Engineer: A tryptophan on a loop, with a methionine on the neighbouring helix, marks this site on an iron-sulfur cluster carrier protein from Pseudomonadota.

The target sequence is: MNNTINKPIIIAHKVKNGLKRISSIKNIIAITSGKGGVGKSTTALNLAIAMGGLGAKVGILDADIYGPSLPILVGAKDYKPAVSENNCFVPLDKFGIKVMSFGFLVDSKTATIWRGAMVNKALNQLLNDTEWDELDYLFVDMPPGTGDIHLTMAQTIPLTATIVVTTPQDIALLDVGKSINMFHKLDIPCLGVVENMSTHICENCGHESDIFGFGGNTRLKNEYNLDLLAKLPLNLAICQHSDRGEPIVLKENSIANIYKTLAHNTHQQISLLPKDHSNSLSGVKVVVR

The starting design, a 63-residue minibinder, is: MSKTIKAIIRFFENLLEEVEKEIKEAKKALDEDEVSEEVPALLEEEADFLKQQLKKIKKEAKN

Folding the sequences together gives this model.
């Protein structure tokens, strides 16, 4: 007996007016930061793996062409993509997600001179030249900063939403506001902020303490009407797992659970966004009796 | 030559074609005083970088 089930759980949501979704990808989520060194790439990867662990079809694209970190973080720095029948690069399939990086295509010794306009061209081409198959989510690990590169990417890539990764110090100084405002002007919603390096967990007793001051979250809410999606601790194990190409979300511990909660909250926030009306067939539920 | 190396060459060739198109448009705009000399000069640096990458990749593929 065939049961009627309402589908889909994960649907395509609205993108910027004038852009068309990539047909193989329901939702593209940009992971952004105002500056480097905030743990954005590690956060993006662990979130993507956690989202795949919830049963979503997930990919991640390393868009930091100057210093691609994803090949190291996934333990595949020497991976060379195969080519599909469609002459597209086959992404690495690892940890239950699909992984693509400019670092898979270019020798690290030769990737030292990229200009902003060329970065955008290269990224858009890699996005379209990759065989993603059928994804519910593609996470794009953006280059750090809020310059012309990011504006152009936001205007040319059919983004569903953004997540901003930052630190308590940057929130307190509102350094993240430029990134939030840029995407807001382009009608690209921000799902919220991930505060990395927010607390210190004592390795001896597990006691949690705030390393940086308070009040940044209140200012973020008051200034931008945004909430935190997660607070990630400053923890040596996160760095150690990253260095070994063994994402910490794969473990059974409290830090991994923070990323799993982040994935659940991200999915929930995306589900509240406006549906894609430009190609209504992808957003229409078919009730079969 | 492997399908992967051919695809990487094609990737850089497509980038170069886009930059060369922009150089042509930038030189026309320069002749019309719509942009400065820096605009086509920066694009030509991008093209030179891509040509160097293509030359290196193709040389390695012949070995």
């Amino acid at each position: 007996m065939n049961n009627t089930i309402n589908k889909p759980i994960i649907i395509a949501h609205k993108v910027k007016n004038g852009l068309k979704r990539i047909s193989s990808i329901k939702n593209i989520i940009a992971i952004t930061s105002g500056k480097g060194g905030v743990g954005k790439s590690t956060t993006a990867l662990n979130l993507a793996i956690a989202m795949g662990g919830l049963g979503a079809k997930v990919g991640i694209l390393d868009a930091d062409i100057y210093g691609p970190s994803l090949p190291i973080l996934v333990g595949a720095k020497d991976y060379k993509p195969a080519v599909s029948e469609n002459n597209c690069f086959v992404p690495l399939d690892k940890f239950g997600i699909k992984v693509m990086s400019f670092g898979f295509l270019v020798d690290s010794k030769t990737a030292t001179i990229w200009r902003g306009a060329m970065v955008n061209k290269a990224l858009n081409q890699l996005l379209n030249d990759t065989e993603w198959d059928e994804l519910d989510y593609l996470f794009v690990d953006m280059p750090p900063g809020t310059g012309d590169i990011h504006l152009t990417m936001a205007q040319t890539i059919p983004l569903t939403a953004t997540i901003v990764v930052t630190t308590p110090q940057d929130i307190a100084l509102l350094d993240v506001g430029k990134s939030i405002n840029m995407f807001h002007k382009l009608d690209i919603p921000c799902l919220g902020v991930v505060e990395n390096m927010s607390t210190h967990i004592c390795e001896n007793c597990g006691h949690e303490s705030d390393i940086f001051g308070f009040g940044g979250n209140t200012r973020l809410k008051n200034e931008y009407n945004l909430d935190l999606l997660a607070k990630l601790p400053l923890n040596l194990a996160i760095c150690q797992h990253s260095d070994r190409g063994e994402p910490i979300v794969l473990k059974e511990n409290s830090i991994a659970n923070i990323y799993k909660t982040l994935a659940h909250n991200t999915h929930q926030q995306i589900s509240l966004l406006p549906k894609d009306h430009s190609n209504s067939l992808s957003g229409v539920k078919v009730v079969v009796r | 030559m492997s399908k992967t190396i051919k695809a990487i060459i094609r990737f850089f060739e497509n980038l170069l074609e886009e930059v060369e198109k922009e150089i042509k448009e930038a030189k026309k705009a320069l002749d019309e005083d719509e942009v400065s000399e820096e605009v086509p000069a920066l694009l030509e640096e991008e093209a030179d970088f891509l040509k160097q990458q293509l030359k290196k990749i193709k040389k390695e593929a012949k070995n």

How do they meet?

Analyst: The binder's first helix lies against the target's Phe89, Trp114 and the helix bearing Lys121 and Gln125. Its second covers target Ile113, Arg115 and Met118. All structures and binding changes here are computed, and none is confirmed by measurement.

Engineer: Tighter or looser binding after changing the binder's phenylalanine 11 to valine?

Analyst: Far looser, in the prediction. Phe11 nestles among the target's Phe89, Leu105, Ala122, Gln125 and Leu126, with a backbone hydrogen bond to Gln125. With valine, no reliable bound structure emerges. It is probably too small to fill that largely hydrophobic pocket.

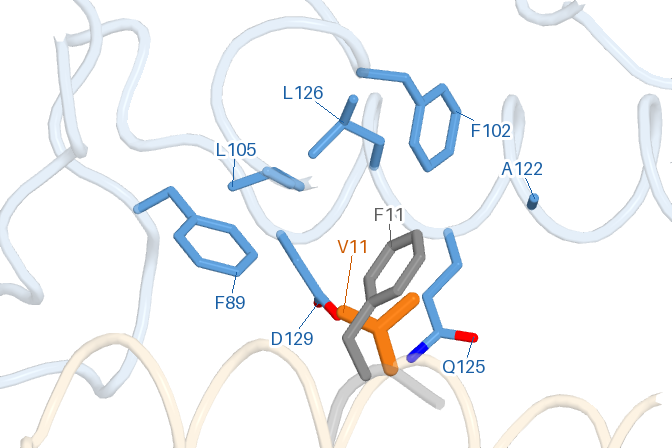
Phenylalanine 11 to valine near target Phe89, Leu105 and Leu126, with the old side chain gray, the new one orange and target residues blue. Each close-up shows one of several predicted models, with close polar atoms joined by dashes; the text goes by what most predictions agree on, which may be fewer bonds.

Engineer: Do leucine 15 to arginine, glutamate 45 to methionine and glutamate 46 to methionine make a better binder?

Analyst: No, a much worse one is predicted, with no dependable placement. Leu15 ordinarily rests on target Lys121, Ala122 and Gln125, while Glu45 and Glu46 form salt bridges with target Arg115 and Lys121, respectively. Removing acids and adding a positive charge plausibly suits this basic patch poorly, though no single substitution can be blamed.

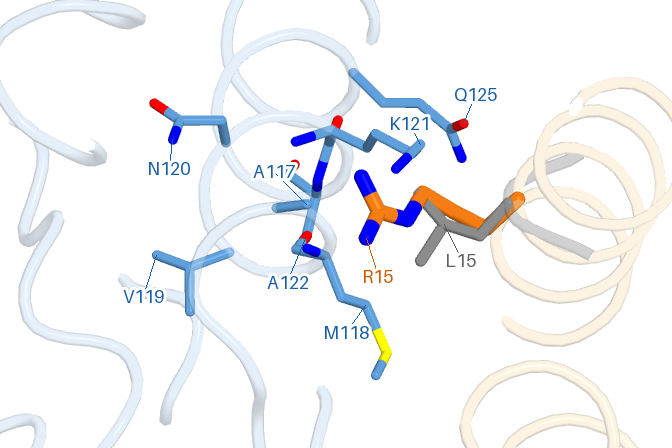
Leucine 15 to arginine, overlaid on the earlier design's pose, near target Lys121, Ala122 and Gln125.

Engineer: Is lysine 3 to glutamate likely to make the binder stickier?

Analyst: No, predicted binding is about unchanged. Lys3 leans on target Val83, which glutamate only grazes, and binder Phe12 picks up target Val106. This end of the first helix seems indifferent to the charge reversal. We keep the starting design.

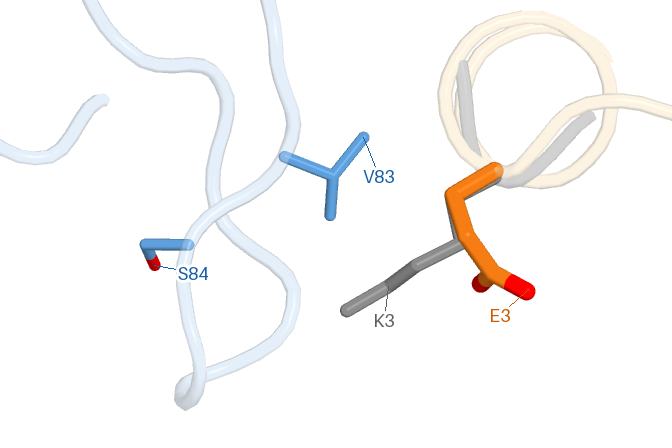
Lysine 3 to glutamate beside target Val83 and Ser84.

Engineer: With leucine 42 to methionine, is binding tightened or loosened?

Analyst: Seemingly neither, as modelled. Both side chains just brush target Arg115 from the second helix, so little changes and leucine stays.

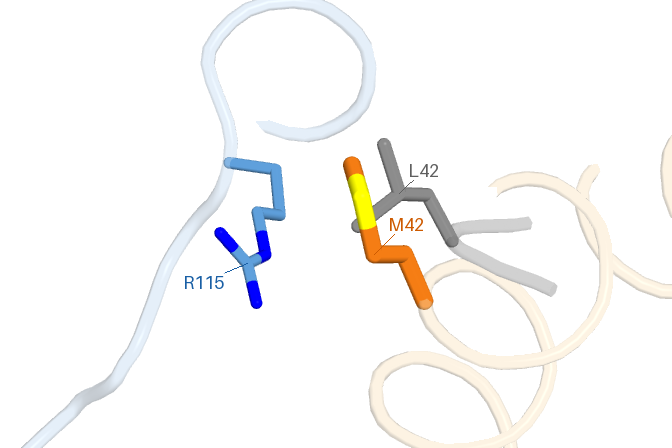
Leucine 42 to methionine beside target Arg115.

Engineer: Tighter or looser after valine 19 to threonine and glutamate 46 to aspartate?

Analyst: Tighter, by prediction. On the first helix, Thr19 largely gives up valine's contact with target Lys121. On the second, Asp46 still lies against target Arg115 and Met118, but its salt bridge switches from Lys121 to Arg115. The shorter acid may suit that pairing, although the two effects can't be separated. This mutant becomes the best design so far.

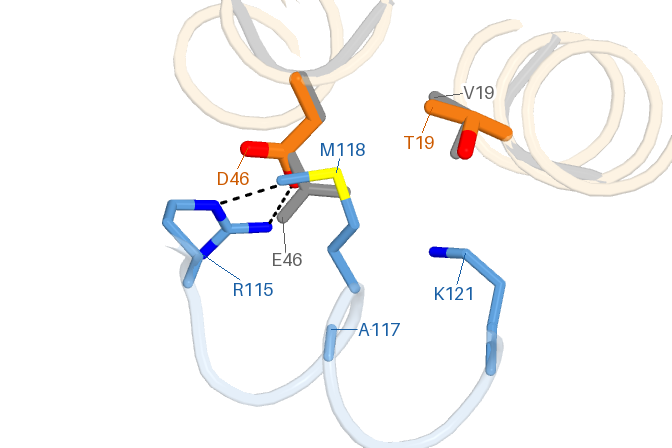
Glutamate 46 to aspartate and valine 19 to threonine, with target Arg115, Met118 and Lys121.

Engineer: Do asparagine 14 to lysine, isoleucine 23 to threonine and leucine 50 to phenylalanine improve on that?

Analyst: Yes, they are predicted to. Asn14 hardly reaches target Gln125, whereas lysine lies along it and forms a salt bridge with target Asp129. Leu50 contacts target Met118, and the broader phenylalanine covers Trp114 too. Position 23 makes no lasting contact either way, and binder Asp46 loses its packing against Arg115. The new charge pair and the aromatic contact could each help. All three substitutions carry forward.

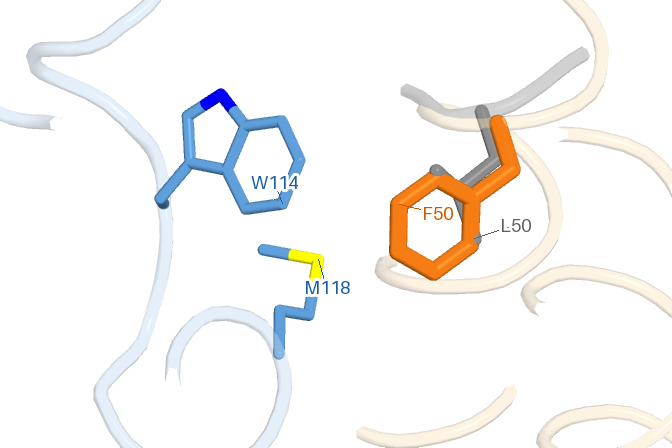
Leucine 50 to phenylalanine beside target Trp114 and Met118.

Engineer: Are alanine 7 to asparagine and leucine 42 to valine likely to make it stickier?

Analyst: No, it is expected to be far less sticky. Asn7 keeps alanine's contacts with target Val83 and Phe89 and adds a hydrogen bond to the backbone of target Pro81. Leu42 now rests on target Arg115, as does valine. The contacts don't explain the drop. Burying a polar amide may be costly, or valine may weaken the helix.

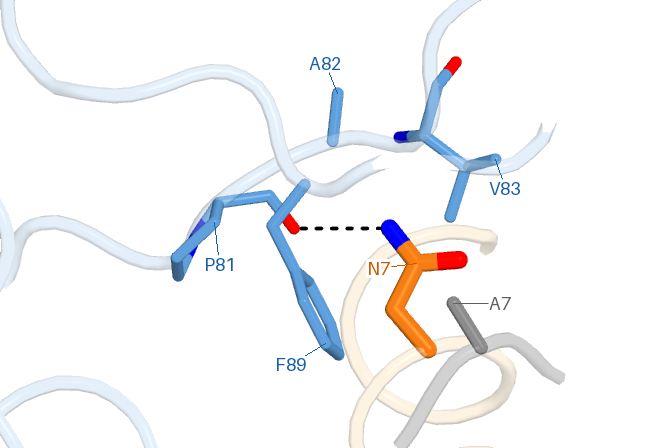
Alanine 7 to asparagine near target Pro81, Val83 and Phe89.

Engineer: With alanine 7 to phenylalanine, glutamate 18 to glutamine and phenylalanine 49 to tryptophan, is binding tightened or loosened?

Analyst: Loosened, by the look of the model. Phe7 extends beyond target Val83 and Phe89 to Asn87, Cys88 and Asp129, possibly crowding them. Gln18 stays against target Lys121 but lacks the complementary charge. Trp49 keeps target Trp114 and Met118 while losing Ile113. Any of these could be responsible.

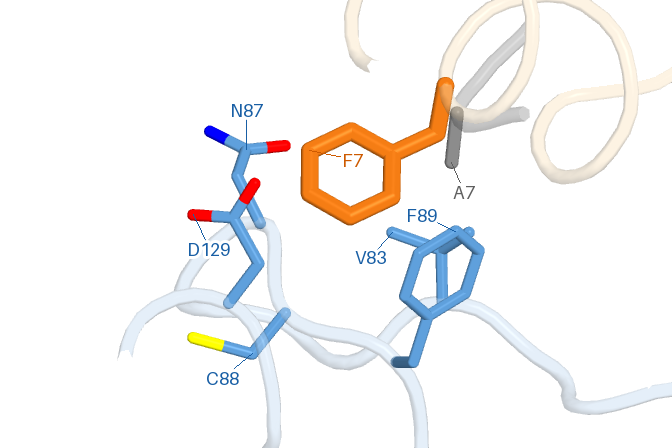
Alanine 7 to phenylalanine among target Val83, Asn87, Cys88, Phe89 and Asp129.

Engineer: Tighter or looser after threonine 4 to methionine, alanine 7 to methionine and threonine 19 to tyrosine?

Analyst: Much looser is the prediction, and no trustworthy complex forms. Methionine cannot reproduce Thr4's hydroxyl, the likely source of its hydrogen bond to the backbone of target Pro81. Bulk also replaces Ala7 against target Val83 and Phe89, and Thr19 at the fringe of target Lys121. Every replacement of Ala7 so far accompanies a predicted loss, hinting at limited room, but none comes alone.

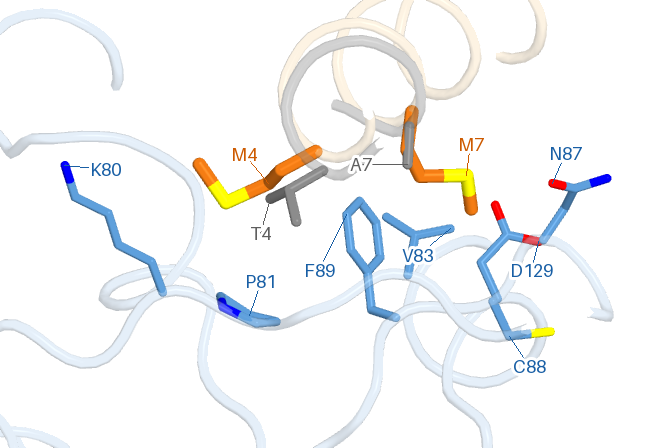
Alanine 7 to methionine and threonine 4 to methionine near target Pro81, Val83 and Phe89.

Engineer: Do leucine 42 to isoleucine and phenylalanine 50 to histidine make a better binder?

Analyst: No, a far worse one, as computed. Ile42 trades packing on target Arg115 for a backbone hydrogen bond, and binder Phe12 gains target Val106. His50 only skims target Trp114 and Met118, which phenylalanine covers. A smaller, polar ring probably suits that surface badly, though isoleucine may contribute.

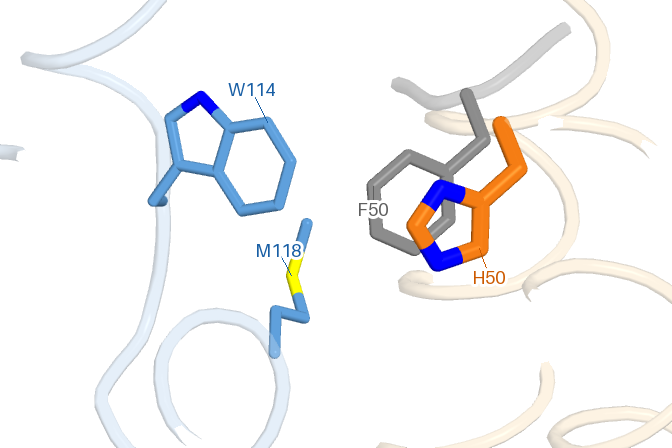
Phenylalanine 50 to histidine beside target Trp114 and Met118.

Engineer: Are glutamate 22 to glutamine and phenylalanine 50 to asparagine likely to make it stickier?

Analyst: No, far less sticky in the model. Gln22 forfeits the first helix's salt bridge to target Lys121, and Asn50 leaves target Met118 and scarcely meets Trp114. Binder Thr4 gains packing on target Lys80 and Pro81, and binder Phe11 on target Phe102, apparently without making up for those losses.

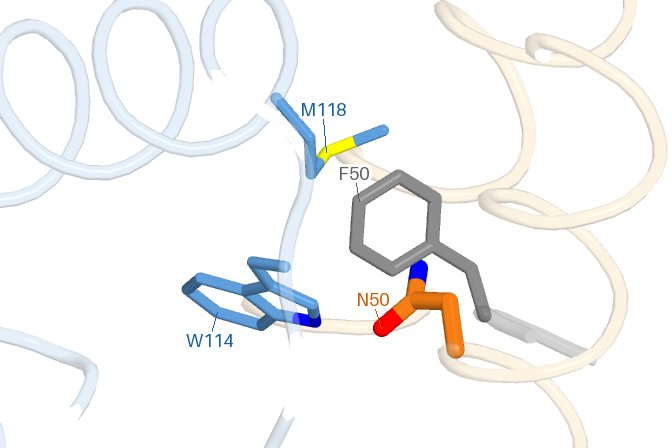
Phenylalanine 50 to asparagine beside target Trp114 and Met118.

Engineer: With leucine 42 to methionine, now in the best design so far, is binding tightened or loosened?

Analyst: Neither, the prediction suggests. Methionine touches target Arg115 more lightly than leucine does, so that packing seems to matter little. Leucine remains.

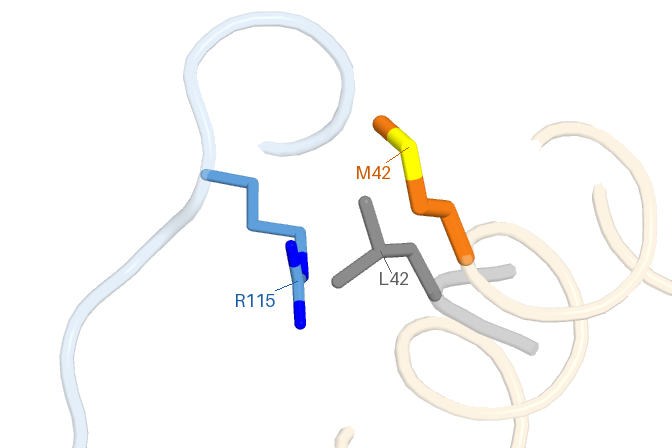
Leucine 42 to methionine next to target Arg115.

Engineer: Tighter or looser after arginine 10 to glutamine and phenylalanine 50 to threonine?

Analyst: Predicted to be far looser. Position 10 merely shifts a glancing contact from target Gln125 to Asn87. Thr50 loses target Trp114 and only grazes Met118. Elsewhere, binder Phe11, Leu15 and Gln53 gain target Phe102, Met118 and Thr110, respectively, while Leu42 leaves Arg115. With histidine and asparagine, this suggests position 50 needs hydrophobic bulk, though each mutant carries another substitution.

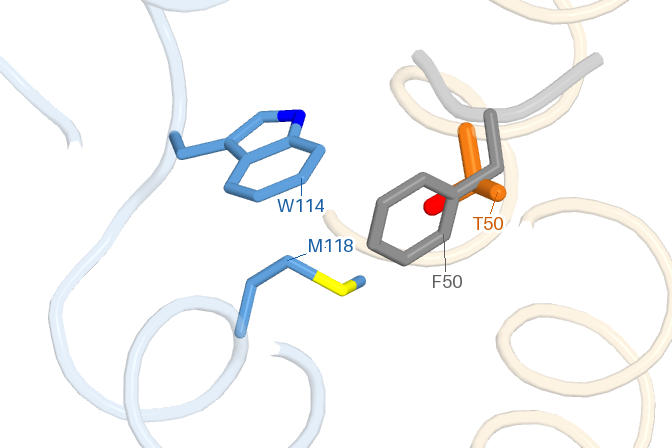
Phenylalanine 50 to threonine beside target Trp114 and Met118.

Engineer: Does phenylalanine 49 to lysine make a better binder?

Analyst: Yes, the model says it does, and this substitution stands alone. Phe49 lies against target Ile113, Trp114 and Met118. Lysine gives up Trp114, keeps Met118 and hydrogen-bonds to the backbone of Ile113, while binder Phe12 gains target Val106. Its hydrocarbon stem probably preserves some packing while its amine satisfies a backbone carbonyl. It is kept.

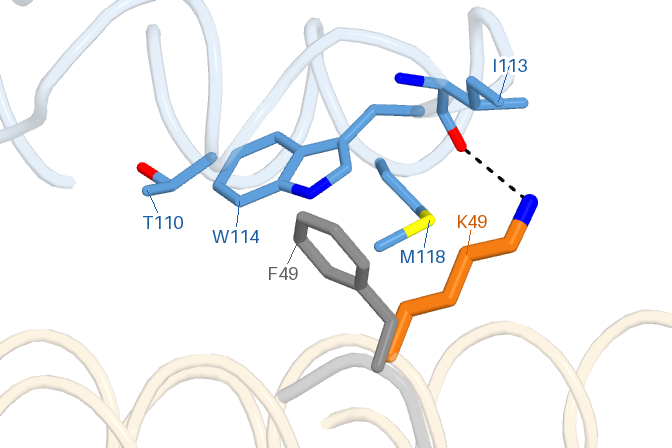
Phenylalanine 49 to lysine near target Ile113, Trp114 and Met118.

Engineer: Which design is best overall?

Analyst: That one, with Lys14, Thr19, Thr23, Asp46, Lys49 and Phe50. It is predicted to bind far better than the start, with a confidently modelled interface.

Its sequence is: MSKTIKAIIRFFEKLLEETEKETKEAKKALDEDEVSEEVPALLEEDADKFKQQLKKIKKEAKN

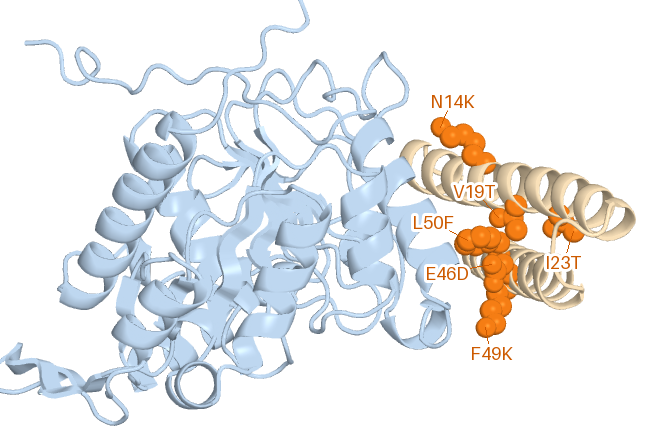
The final complex, with the target pale blue, the binder pale orange and side chains that differ from the start as orange spheres.

Engineer: So what does this target want from a binder?

Analyst: The predictions favor aromatic anchors: binder Phe11 in the pocket by target Phe89 and Leu126, and Phe50 over target Trp114 and Met118. Binder Ile8, Phe12 and Leu15 extend that hydrophobic face. Around it, they favor acids at binder positions 22 and 46 for target Lys121 and Arg115, lysine at 14 for target Asp129, and lysine at 49 for the target's Ile113 backbone.

They argue against shrinking Phe11 to valine. More tentatively, since those substitutions come in groups, they disfavor polar residues at binder position 50, stripping the acids, and replacing the small Thr4 and Ala7. Position 3 tolerates a charge reversal, and 42 accepts leucine or methionine, while valine and isoleucine there appear only in mutants predicted to bind far worse.